# Substitutions in a minibinder against stringent starvation protein B

The surface this binder covered on stringent starvation protein B from Campylobacterota consisted of exposed β-strand edges, the loops and short helices beside them, and a neighbouring patch of sheet with several hydrophobic side chains. All structures and binding changes described here were computed, not measured.

Target sequence: MTMNLFQTAQYRTLMKEHIHKTIIYLFEQDQDFAIACETKHVTFDPELPAEIKETFNETVLFVISGYTFESAKINDEYFIFEAGFGSENFGSAVHVPLLAIKQIFVGEHPIVINLAESAIVPKQADKAKNSKAKNSMEALLNNPENKKLLKKKQ

Starting binder, 87 residues: SSPLADFLERRVRNVAAFTKAVHPEKSVLPIVVVVVFNRRKGGKERYSRVLGVTLPLDEDDEAAREAELARLKEAIEREEEAVRREQ

In silico complex, binder last:
Amino acid sequence: MTMNLFQTAQYRTLMKEHIHKTIIYLFEQDQDFAIACETKHVTFDPELPAEIKETFNETVLFVISGYTFESAKINDEYFIFEAGFGSENFGSAVHVPLLAIKQIFVGEHPIVINLAESAIVPKQADKAKNSKAKNSMEALLNNPENKKLLKKKQ
Amino acid sequence: SSPLADFLERRVRNVAAFTKAVHPEKSVLPIVVVVVFNRRKGGKERYSRVLGVTLPLDEDDEAAREAELARLKEAIEREEEAVRREQ
């Protein structure tokens, strides 16, 4: 109904930053969480076998705990974690655009609700105003939680 | 009972409520749950399953919706048992 508020560049920027900061906070607190995501913008590296890819639907719910938590990293555009898929445990890095994350859950609590559509709307040079590559690298390198994320053995 | 299956079922209900609130015209939620089991055994092991349902959203579809959620919980519990048997 009043979805114009939630599809503006300003709301998208606000929500993307909120999601980013919330995920950083959860890592700082060593807190497992779950995310509900729009699937169509999620990518896999390497690509999943077709038979597994075909089982995905419009929405995907990921639990971020254990190895997926320990392997996770985040930049200005993506939340990234490793998982194995299918009966053969096909390993892939999952790349979730931040705005594709529609809900974040801690326990029983939906702590983030994102009403923006995940598709990038090409409006004017909002890209030119953001030094996203610089900001994302500096944030990753200077965040104590990222040092924790880089530890593999514990 | 399975705390993981119960937890995931409740999260799917949260997504369904969100979906219906934001998109009241939708009559189904096609959703997958990726269940990740992080067993370590001599080395690193990642293990997940992609478990999907197409969940009816309309009030008139409650019986079908509950049936789909029950099938999802059963599938999750089967995967948990398979992991337990390996360890």
């Amino acid at each position: 109904m009043t979805m114009n508020l939630f599809q503006t560049a300003q709301y998208r920027t606000l929500m993307k930053e909120h999601i980013h900061k919330t995920i950083i906070y959860l890592f700082e607190q060593d807190q497992d969480f779950a995310i509900a995501c729009e699937t169509k913008h999620v990518t896999f590296d390497p690509e999943l076998p077709a038979e597994i890819k075909e089982t995905f639907n419009e929405t995907v719910l990921f639990v971020i705990s254990g190895y997926t938590f320990e392997s996770a990293k985040i930049n200005d555009e993506y939340f990234i974690f490793e998982a194995g898929f299918g009966s053969e445990n096909f390993g892939s890095a999952v790349h979730v655009p931040l705005l594709a994350i529609k809900q974040i859950f801690v326990g029983e609590h939906p702590i983030v609700i994102n009403l923006a559509e995940s598709a990038i709307v090409p409006k004017q040079a909002d890209k030119a105003k953001n030094s996203k590559a610089k900001n994302s690298m500096e944030a990753l390198l200077n965040n104590p939680e990222n040092k924790k994320l880089l530890k593999k053995k514990q | 009972s399975s705390p993981l299956a119960d937890f995931l079922e409740r999260r799917v209900r949260n997504v369904a409520a969100f979906t219906k609130a934001v998109h009241p015209e939708k009559s189904v939620l096609p959703i997958v749950v990726v269940v990740v089991f992080n067993r370590r055994k001599g080395g690193k092991e990642r293990y997940s399953r992609v478990l999907g349902v197409t969940l009816p959203l309309d009030e008139d579809d409650e019986a079908a919706r509950e049936a789909e959620l029950a099938r999802l919980k059963e599938a999750i519990e089967r995967e948990e048992e398979a992991v337990r048997r390996e360890q």

In the starting model, the binder's first strand paired with the target backbone from Glu58 to Leu61, and its second strand hydrogen-bonded to target Gly84. Its first helix lay across the region around target Phe105. Each candidate was made from the current lead, meaning the best design up to that point, and compared with it. Substitutions always refer to the binder.

## 1. Pro30Ala

The Pro30Ala substitution was predicted to reduce affinity for the target sharply. In the first strand, Pro30 had rested against target Asn57 and Glu58, with backbone hydrogen bonds to Glu58 and Thr59. Alanine kept the Asn57 contact and the Thr59 bond but lost its hold on Glu58. The proline ring probably supplied both packing surface and a backbone shape suited to the start of the pairing. The starting design remained the lead.

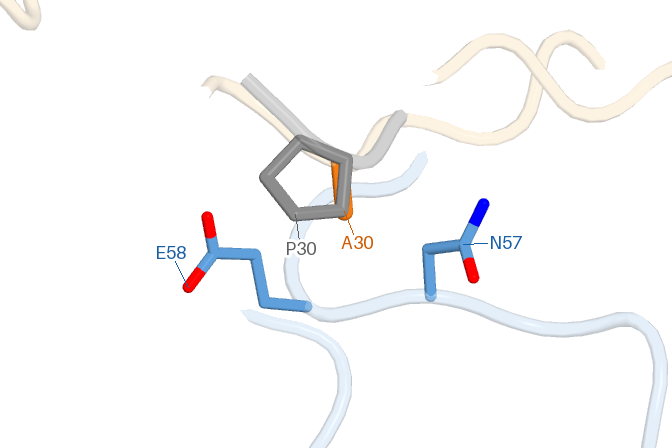
Pro30Ala near target Asn57 and Glu58, with the old side chain in gray, the new one in orange and target residues in blue. Here and below, any dashes link polar atoms that lie close in one sampled model; the text goes by what most predictions agree on, which may be fewer bonds.

## 2. Val36Pro

The Val36Pro variant's modelled affinity was higher than that of the current lead. Valine at this first-strand position had touched target Thr68, while proline also reached Val63. Binder Val34 gained a backbone hydrogen bond with target Val63, although binder Arg46 and Ser48 lost bonds to target Asn89 and Gly84, respectively. Proline often disrupts strands, but here it may have set the backbone so that the pairing ran further. This candidate became the lead.

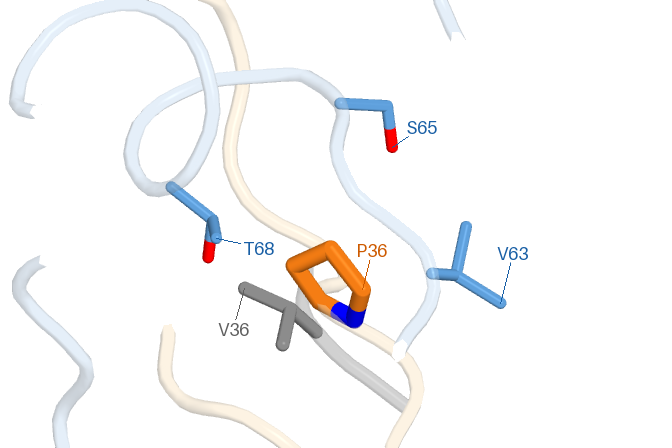
Val36Pro beside target Val63, Ser65 and Thr68.

## 3. Val22Ile/Arg46Leu

The Val22Ile/Arg46Leu variant was predicted to bind about as tightly as the current lead. In the first helix, Ile22 firmed up a marginal contact with target Leu115. In the second strand, where arginine had only grazed target Asn89, Leu46 lay against Tyr67 and Ala83 and made a backbone bond with Gly84. However, binder Phe18 shifted from target Lys102 and Leu115 toward Phe105 and Pro110, and binder Val34 lost its bond to target Val63. Gains and losses may have cancelled, and neither substitution was kept.

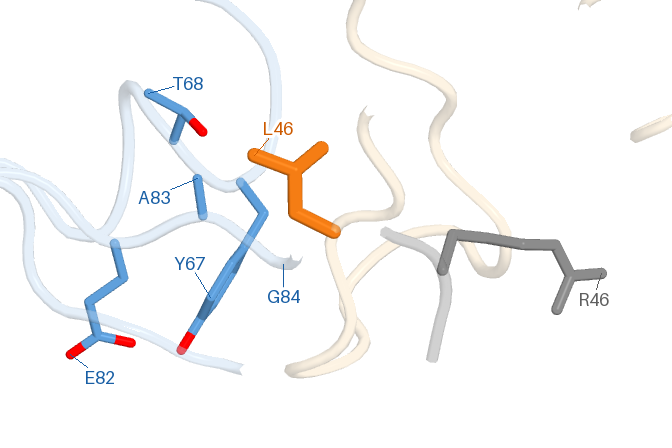
Arg46Leu near target Tyr67, Thr68, Glu82, Ala83 and Gly84, with the old binder overlaid on the new pose.

## 4. Phe7Met/Val32Thr

Carrying Phe7Met/Val32Thr, the binder formed a stronger predicted interaction than the current lead did. Met7, in the first helix, reached target Glu108 as well as Gly107. Thr32 preserved valine's strand pairing and its contacts with target Phe56 and Val60, and added hydrogen bonds to the backbone and side chain of Asn57. Binder Arg11 also gave up its salt bridge with target Glu108 and settled against target Ala34 and Leu61.

Threonine has valine's branched shape plus a hydroxyl, which plausibly suited a spot where hydrophobic and polar surfaces met. Neither substitution was tested alone, so the credit could not be divided. Both were carried forward.

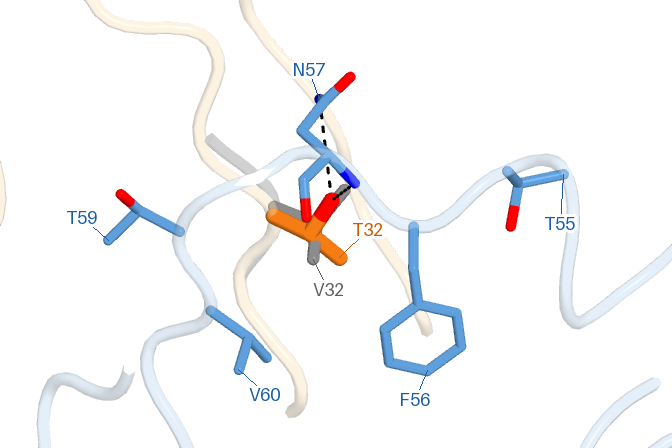
Val32Thr among target Thr55, Phe56, Asn57, Thr59 and Val60.

## 5. Gly52Ala

The computed effect of Gly52Ala on binding was neutral. Glycine in the second strand had just brushed target Asn57, and alanine made only glancing contact with Thr55 and Asn57. Binder Val53 gained a backbone hydrogen bond to target Asn57 as binder Thr32 lost its bond to that side chain, which looked like an even trade. The lead was unchanged.

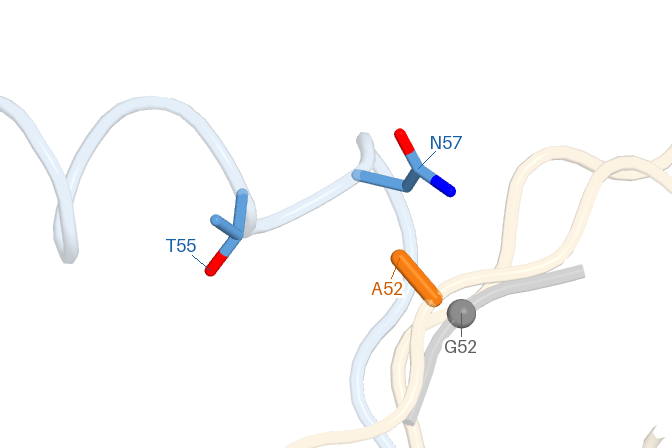
Gly52Ala next to target Thr55 and Asn57.

## 6. Ile31Asp

With Ile31Asp, the binder ended up binding worse in the prediction. Aspartate retained this first-strand position's backbone bond to target Asn57 and its contact with Thr59, and even added a hydrogen bond to Thr59. Binder Pro30 and Tyr47 gained backbone bonds, while binder Thr32 lost a bond to target Asn57 and binder Pro36 lost contact with target Thr68. The cost may have come from partly burying a charge, or from aspartate's poor fit to β-strands. Ile31 stayed.

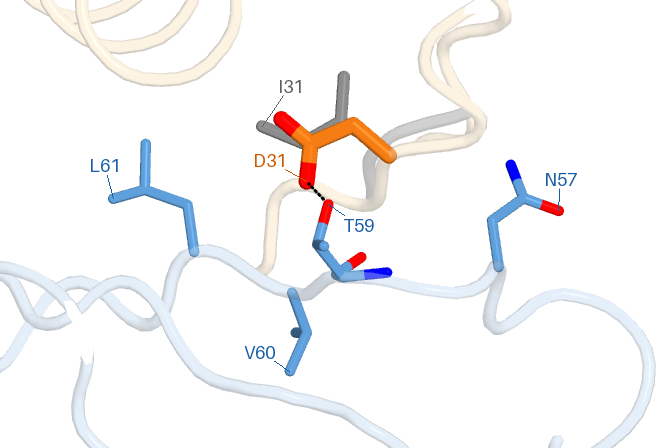
Ile31Asp alongside target Asn57, Thr59, Val60 and Leu61.

## 7. Arg11Glu

The Arg11Glu substitution was neutral with respect to predicted affinity. From the first helix, arginine had lain against target Ala34, Leu61 and Phe105 and hydrogen-bonded to the Gly107 backbone. Glutamate touched only Phe105 and Gly107. Binder Leu8 picked up target Val63, and binder Met7 let go of target Glu108. Tolerance of a charge reversal suggested that the positive charge was not essential. The lead kept arginine.

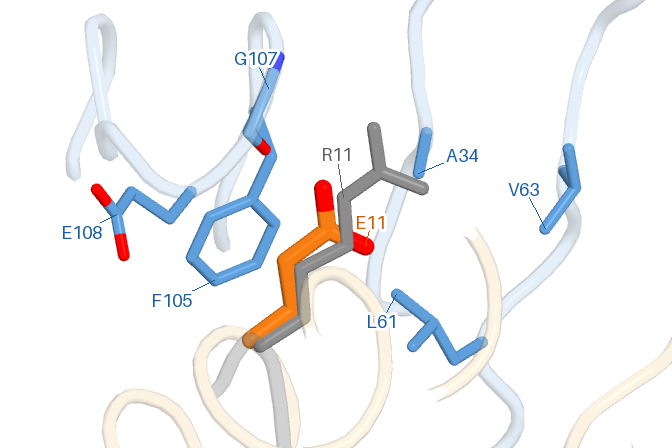
Arg11Glu facing target Ala34, Leu61, Val63, Phe105, Gly107 and Glu108.

## 8. Arg11Trp/Arg39Asn

The Arg11Trp/Arg39Asn variant's computed affinity was about the same as the current lead's. Trp11 reproduced arginine's contacts, including the hydrogen bond to the target Gly107 backbone, and extended to target Val63. Binder position 39, in the first strand, had no consistent target contact with either side chain. There was apparently room for a large aromatic ring at position 11, but no evident reward for it in this pairing. Neither substitution was retained.

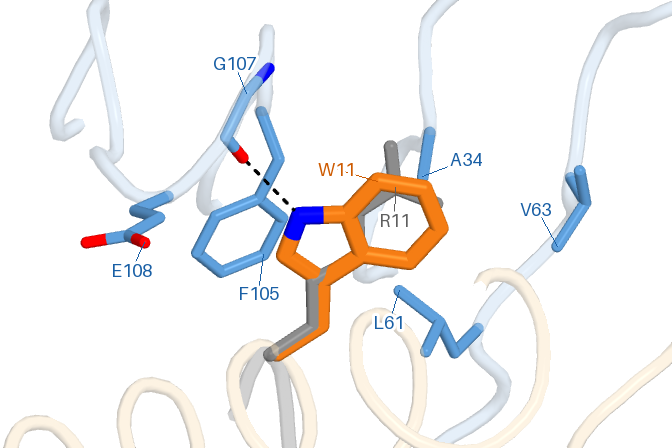
Arg11Trp with target Ala34, Leu61, Val63, Phe105, Gly107 and Glu108.

## 9. Ile31Ser

The Ile31Ser variant was expected to bind about as tightly as the current lead. Serine kept the backbone bond to target Asn57 but no longer leaned on Thr59. Binder Pro30 gained a backbone bond with target Glu58, and binder Thr32 lost its bond to the target Asn57 side chain. Since a small polar residue was tolerated, the earlier aspartate penalty probably reflected something specific, such as charge, more than the removal of isoleucine. The lead stayed as it was.

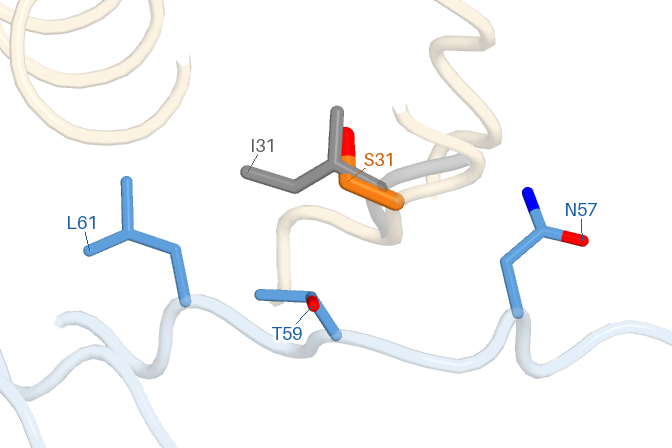
Ile31Ser near target Asn57, Thr59 and Leu61.

## 10. Arg10Val

Carrying Arg10Val, the binder formed a modelled interaction that roughly matched the current lead's. Valine in the first helix still touched target Glu108 but could not replace arginine's salt bridge, and binder Met7 lost contact with the same glutamate. Salt bridges near solvent often contribute little because water competes for both partners, which may have applied here. The substitution was not kept.

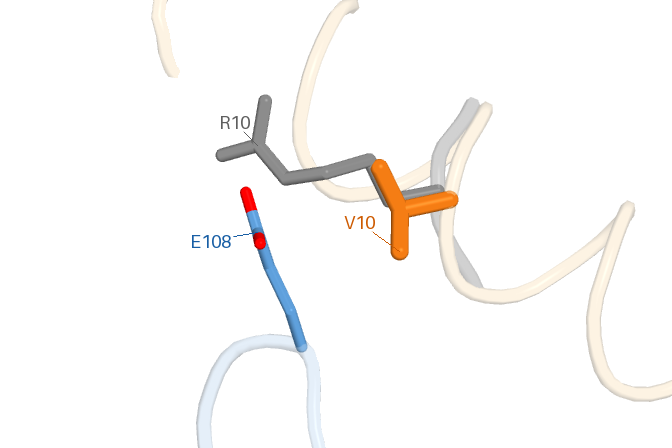
Arg10Val opposite target Glu108.

## 11. Tyr47Gln/Gly52Thr

Judged against the current lead, the predicted effect of Tyr47Gln/Gly52Thr was neutral. In the second strand, Tyr47 had only skimmed target Gly84 and Asn89, whereas glutamine sat against Asn89 and hydrogen-bonded to the Gly86 backbone. Binder Thr52 remained at the fringe of target Thr55 and Asn57. As with Gly52Ala, the Asn57 side chain exchanged binder Thr32 for Val53 as its partner. Binder Met7 also lost target Glu108, so the losses may have offset the new polar contacts. Neither change went forward.

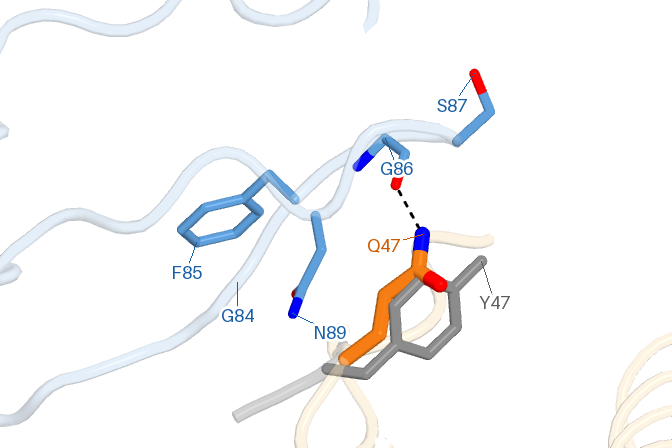
Tyr47Gln beside target Gly84, Phe85, Gly86, Ser87 and Asn89.

## 12. Lys44Asn

As for Lys44Asn, the binder was predicted to bind about as well as before. This loop residue traded a faint contact with target Tyr67 for a hydrogen bond to Asn89, while binder Met7 slipped off target Glu108. A bond between two loops may have gained too little to pay for holding them still. The lead retained Lys44.

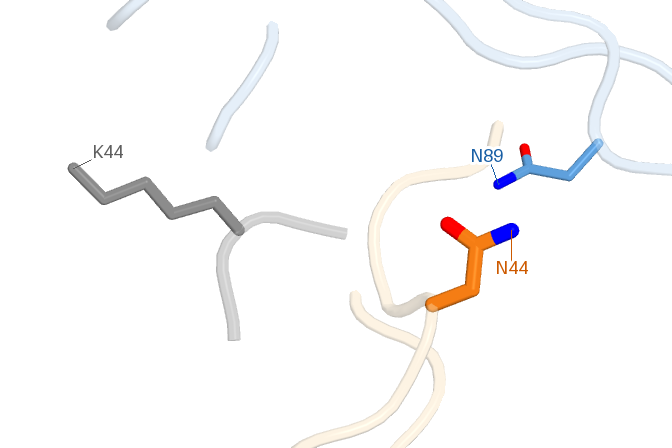
Lys44Asn near target Asn89, with the old binder overlaid on the new pose.

## 13. Asn38Glu

The Asn38Glu substitution enhanced predicted affinity for the target. Asparagine at this first-strand position had made no lasting target contact, and glutamate came only into fleeting contact with target Tyr67. Binder Met7 lost its contact with target Glu108, and binder Arg46 lost a salt bridge with target Glu82. These contacts did not explain the improvement. The candidate became the new lead.

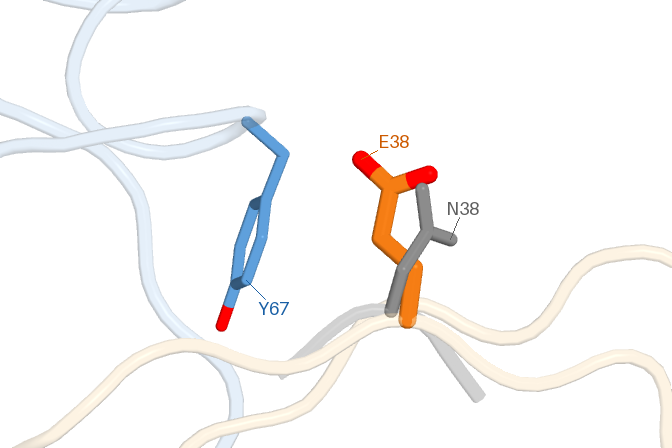
Asn38Glu near target Tyr67.

## 14. Val50Asn/Ala67Glu

The modelled affinity of Val50Asn/Ala67Glu was level with that of the current lead. Val50, in the second strand, had nestled against target Phe56 and Phe85, and asparagine kept only Phe85. Binder position 67, in the second helix, had no steady partner on the target before or after. Binder Leu29 gained contact with target Thr59 while binder Thr32 lost target Val60. The interface seemed able to absorb this reshuffling, but the pair was not adopted.

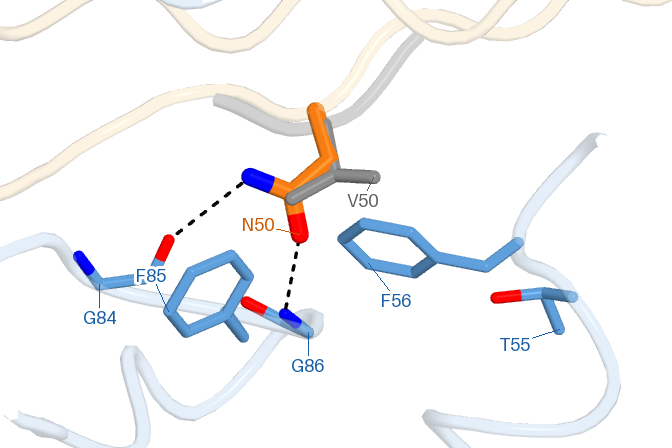
Val50Asn among target Thr55, Phe56, Gly84, Phe85 and Gly86.

## 15. Arg10Val/Asn14Val

The Arg10Val/Asn14Val variant was computed to bind about as tightly as the current lead. Val10 again touched target Glu108 without a salt bridge. One helical turn along, binder Val14 met target Phe105 and Pro110, just as asparagine had. The more hydrophobic side chain found no new partners, which may be why it made little difference. Both substitutions were left behind.

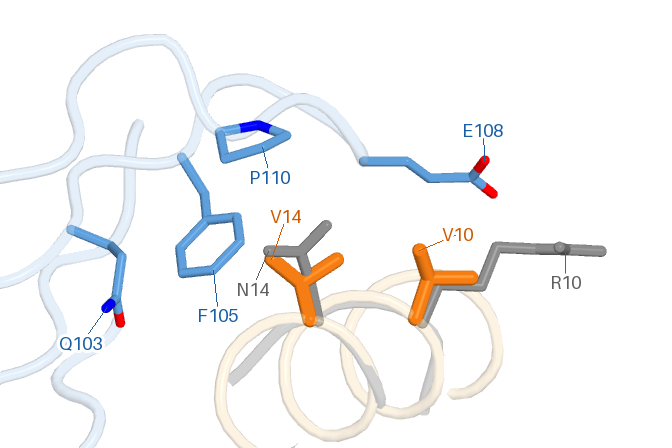
Arg10Val and Asn14Val facing target Gln103, Phe105, Glu108 and Pro110.

## 16. Arg11Met/Ser48Asn

With Arg11Met/Ser48Asn, the predicted interaction was about as strong as the current lead's. Met11 covered target Ala34, Leu61 and Phe105 and touched Gly107 without hydrogen-bonding to it. In the second strand, Asn48 kept a side-chain bond to target Tyr67 and the pairing with Gly84, exchanging a backbone bond to Tyr67 for another bond to Gly84. Binder Pro36 lost contact with target Thr68. Each new side chain appeared to do much the same job as the old one, and the lead did not change.

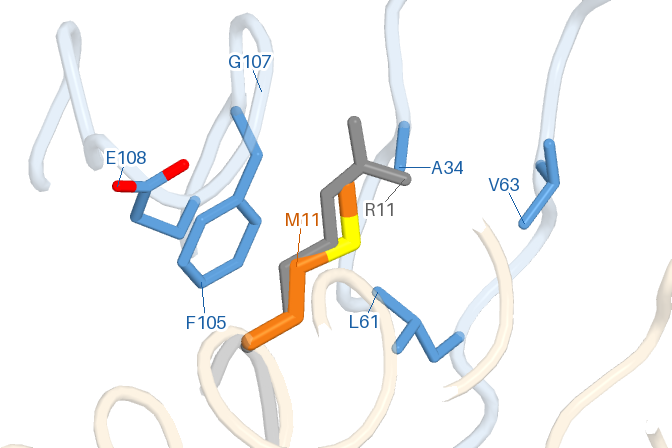
Arg11Met beside target Ala34, Leu61, Val63, Phe105, Gly107 and Glu108.

## 17. Val15Leu/Phe37Ile

The effect of Val15Leu/Phe37Ile was a reduction in predicted binding. In the first helix, Val15 had contacted target Phe105, and leucine additionally reached target Ala36 and Gln103. First-strand position 37 only grazed target Tyr67 with either residue, and binder Ile31 lost contact with target Thr59. Leucine may have crowded the interface, or removing Phe37 may have disturbed the binder's own packing, but the two effects were not separated. Neither substitution was kept.

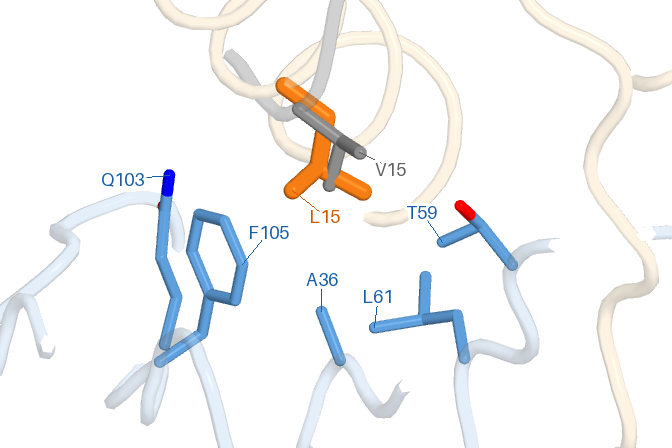
Val15Leu among target Ala36, Thr59, Leu61, Gln103 and Phe105.

## The best design

Candidate 13 was the best overall. It carried Phe7Met/Val32Thr/Val36Pro/Asn38Glu and was predicted to bind far better than the starting design, with a confidently modelled interface.

Final sequence: SSPLADMLERRVRNVAAFTKAVHPEKSVLPITVVVPFERRKGGKERYSRVLGVTLPLDEDDEAAREAELARLKEAIEREEEAVRREQ

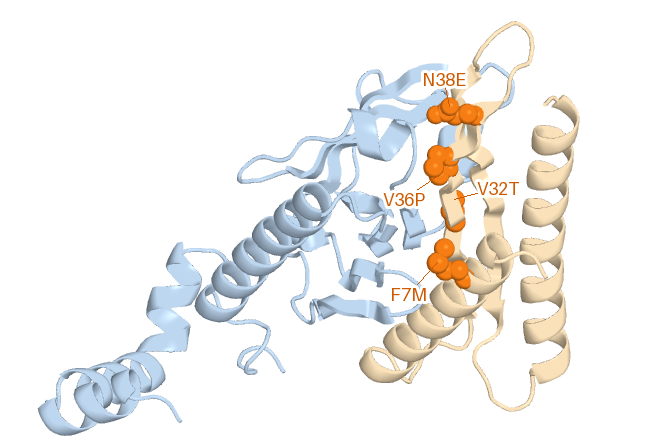
The whole final complex, with the target in pale blue, the binder in pale orange and side chains that differ from the start as orange spheres.

## What this target wants from a binder

The predictions favored a binder strand, residues 30 to 36, running along target Asn57 to Val63. Proline was preferred at both ends, over alanine at position 30 and valine at position 36. Between them, binder Val33 and Val34 provided hydrophobic contact, and Thr32 combined packing with a hydrogen bond to target Asn57, although its benefit was seen only together with Met7. Glutamate was favored at binder position 38 for reasons the contacts left unclear.

In the first helix, the best model placed Val15 on target Phe105 and the aromatic Phe18 against target Lys102, Gln103, Ile113 and Leu115, though Phe18 was never varied. In the second strand, a small polar residue at position 48 bonded to target Tyr67 and Gly84, and Val50 met target Phe56 and Phe85. Binder positions 10, 11, 44 and 52 tolerated other side chains, as did 14, 46, 47 and 50 within paired substitutions.

The predictions argued against Pro30Ala most strongly, and also against aspartate at position 31 and the Val15Leu/Phe37Ile combination. Extra contacts around the rim generally brought no predicted gain, so the results favored attending first to the shape and backbone pairing of the first strand.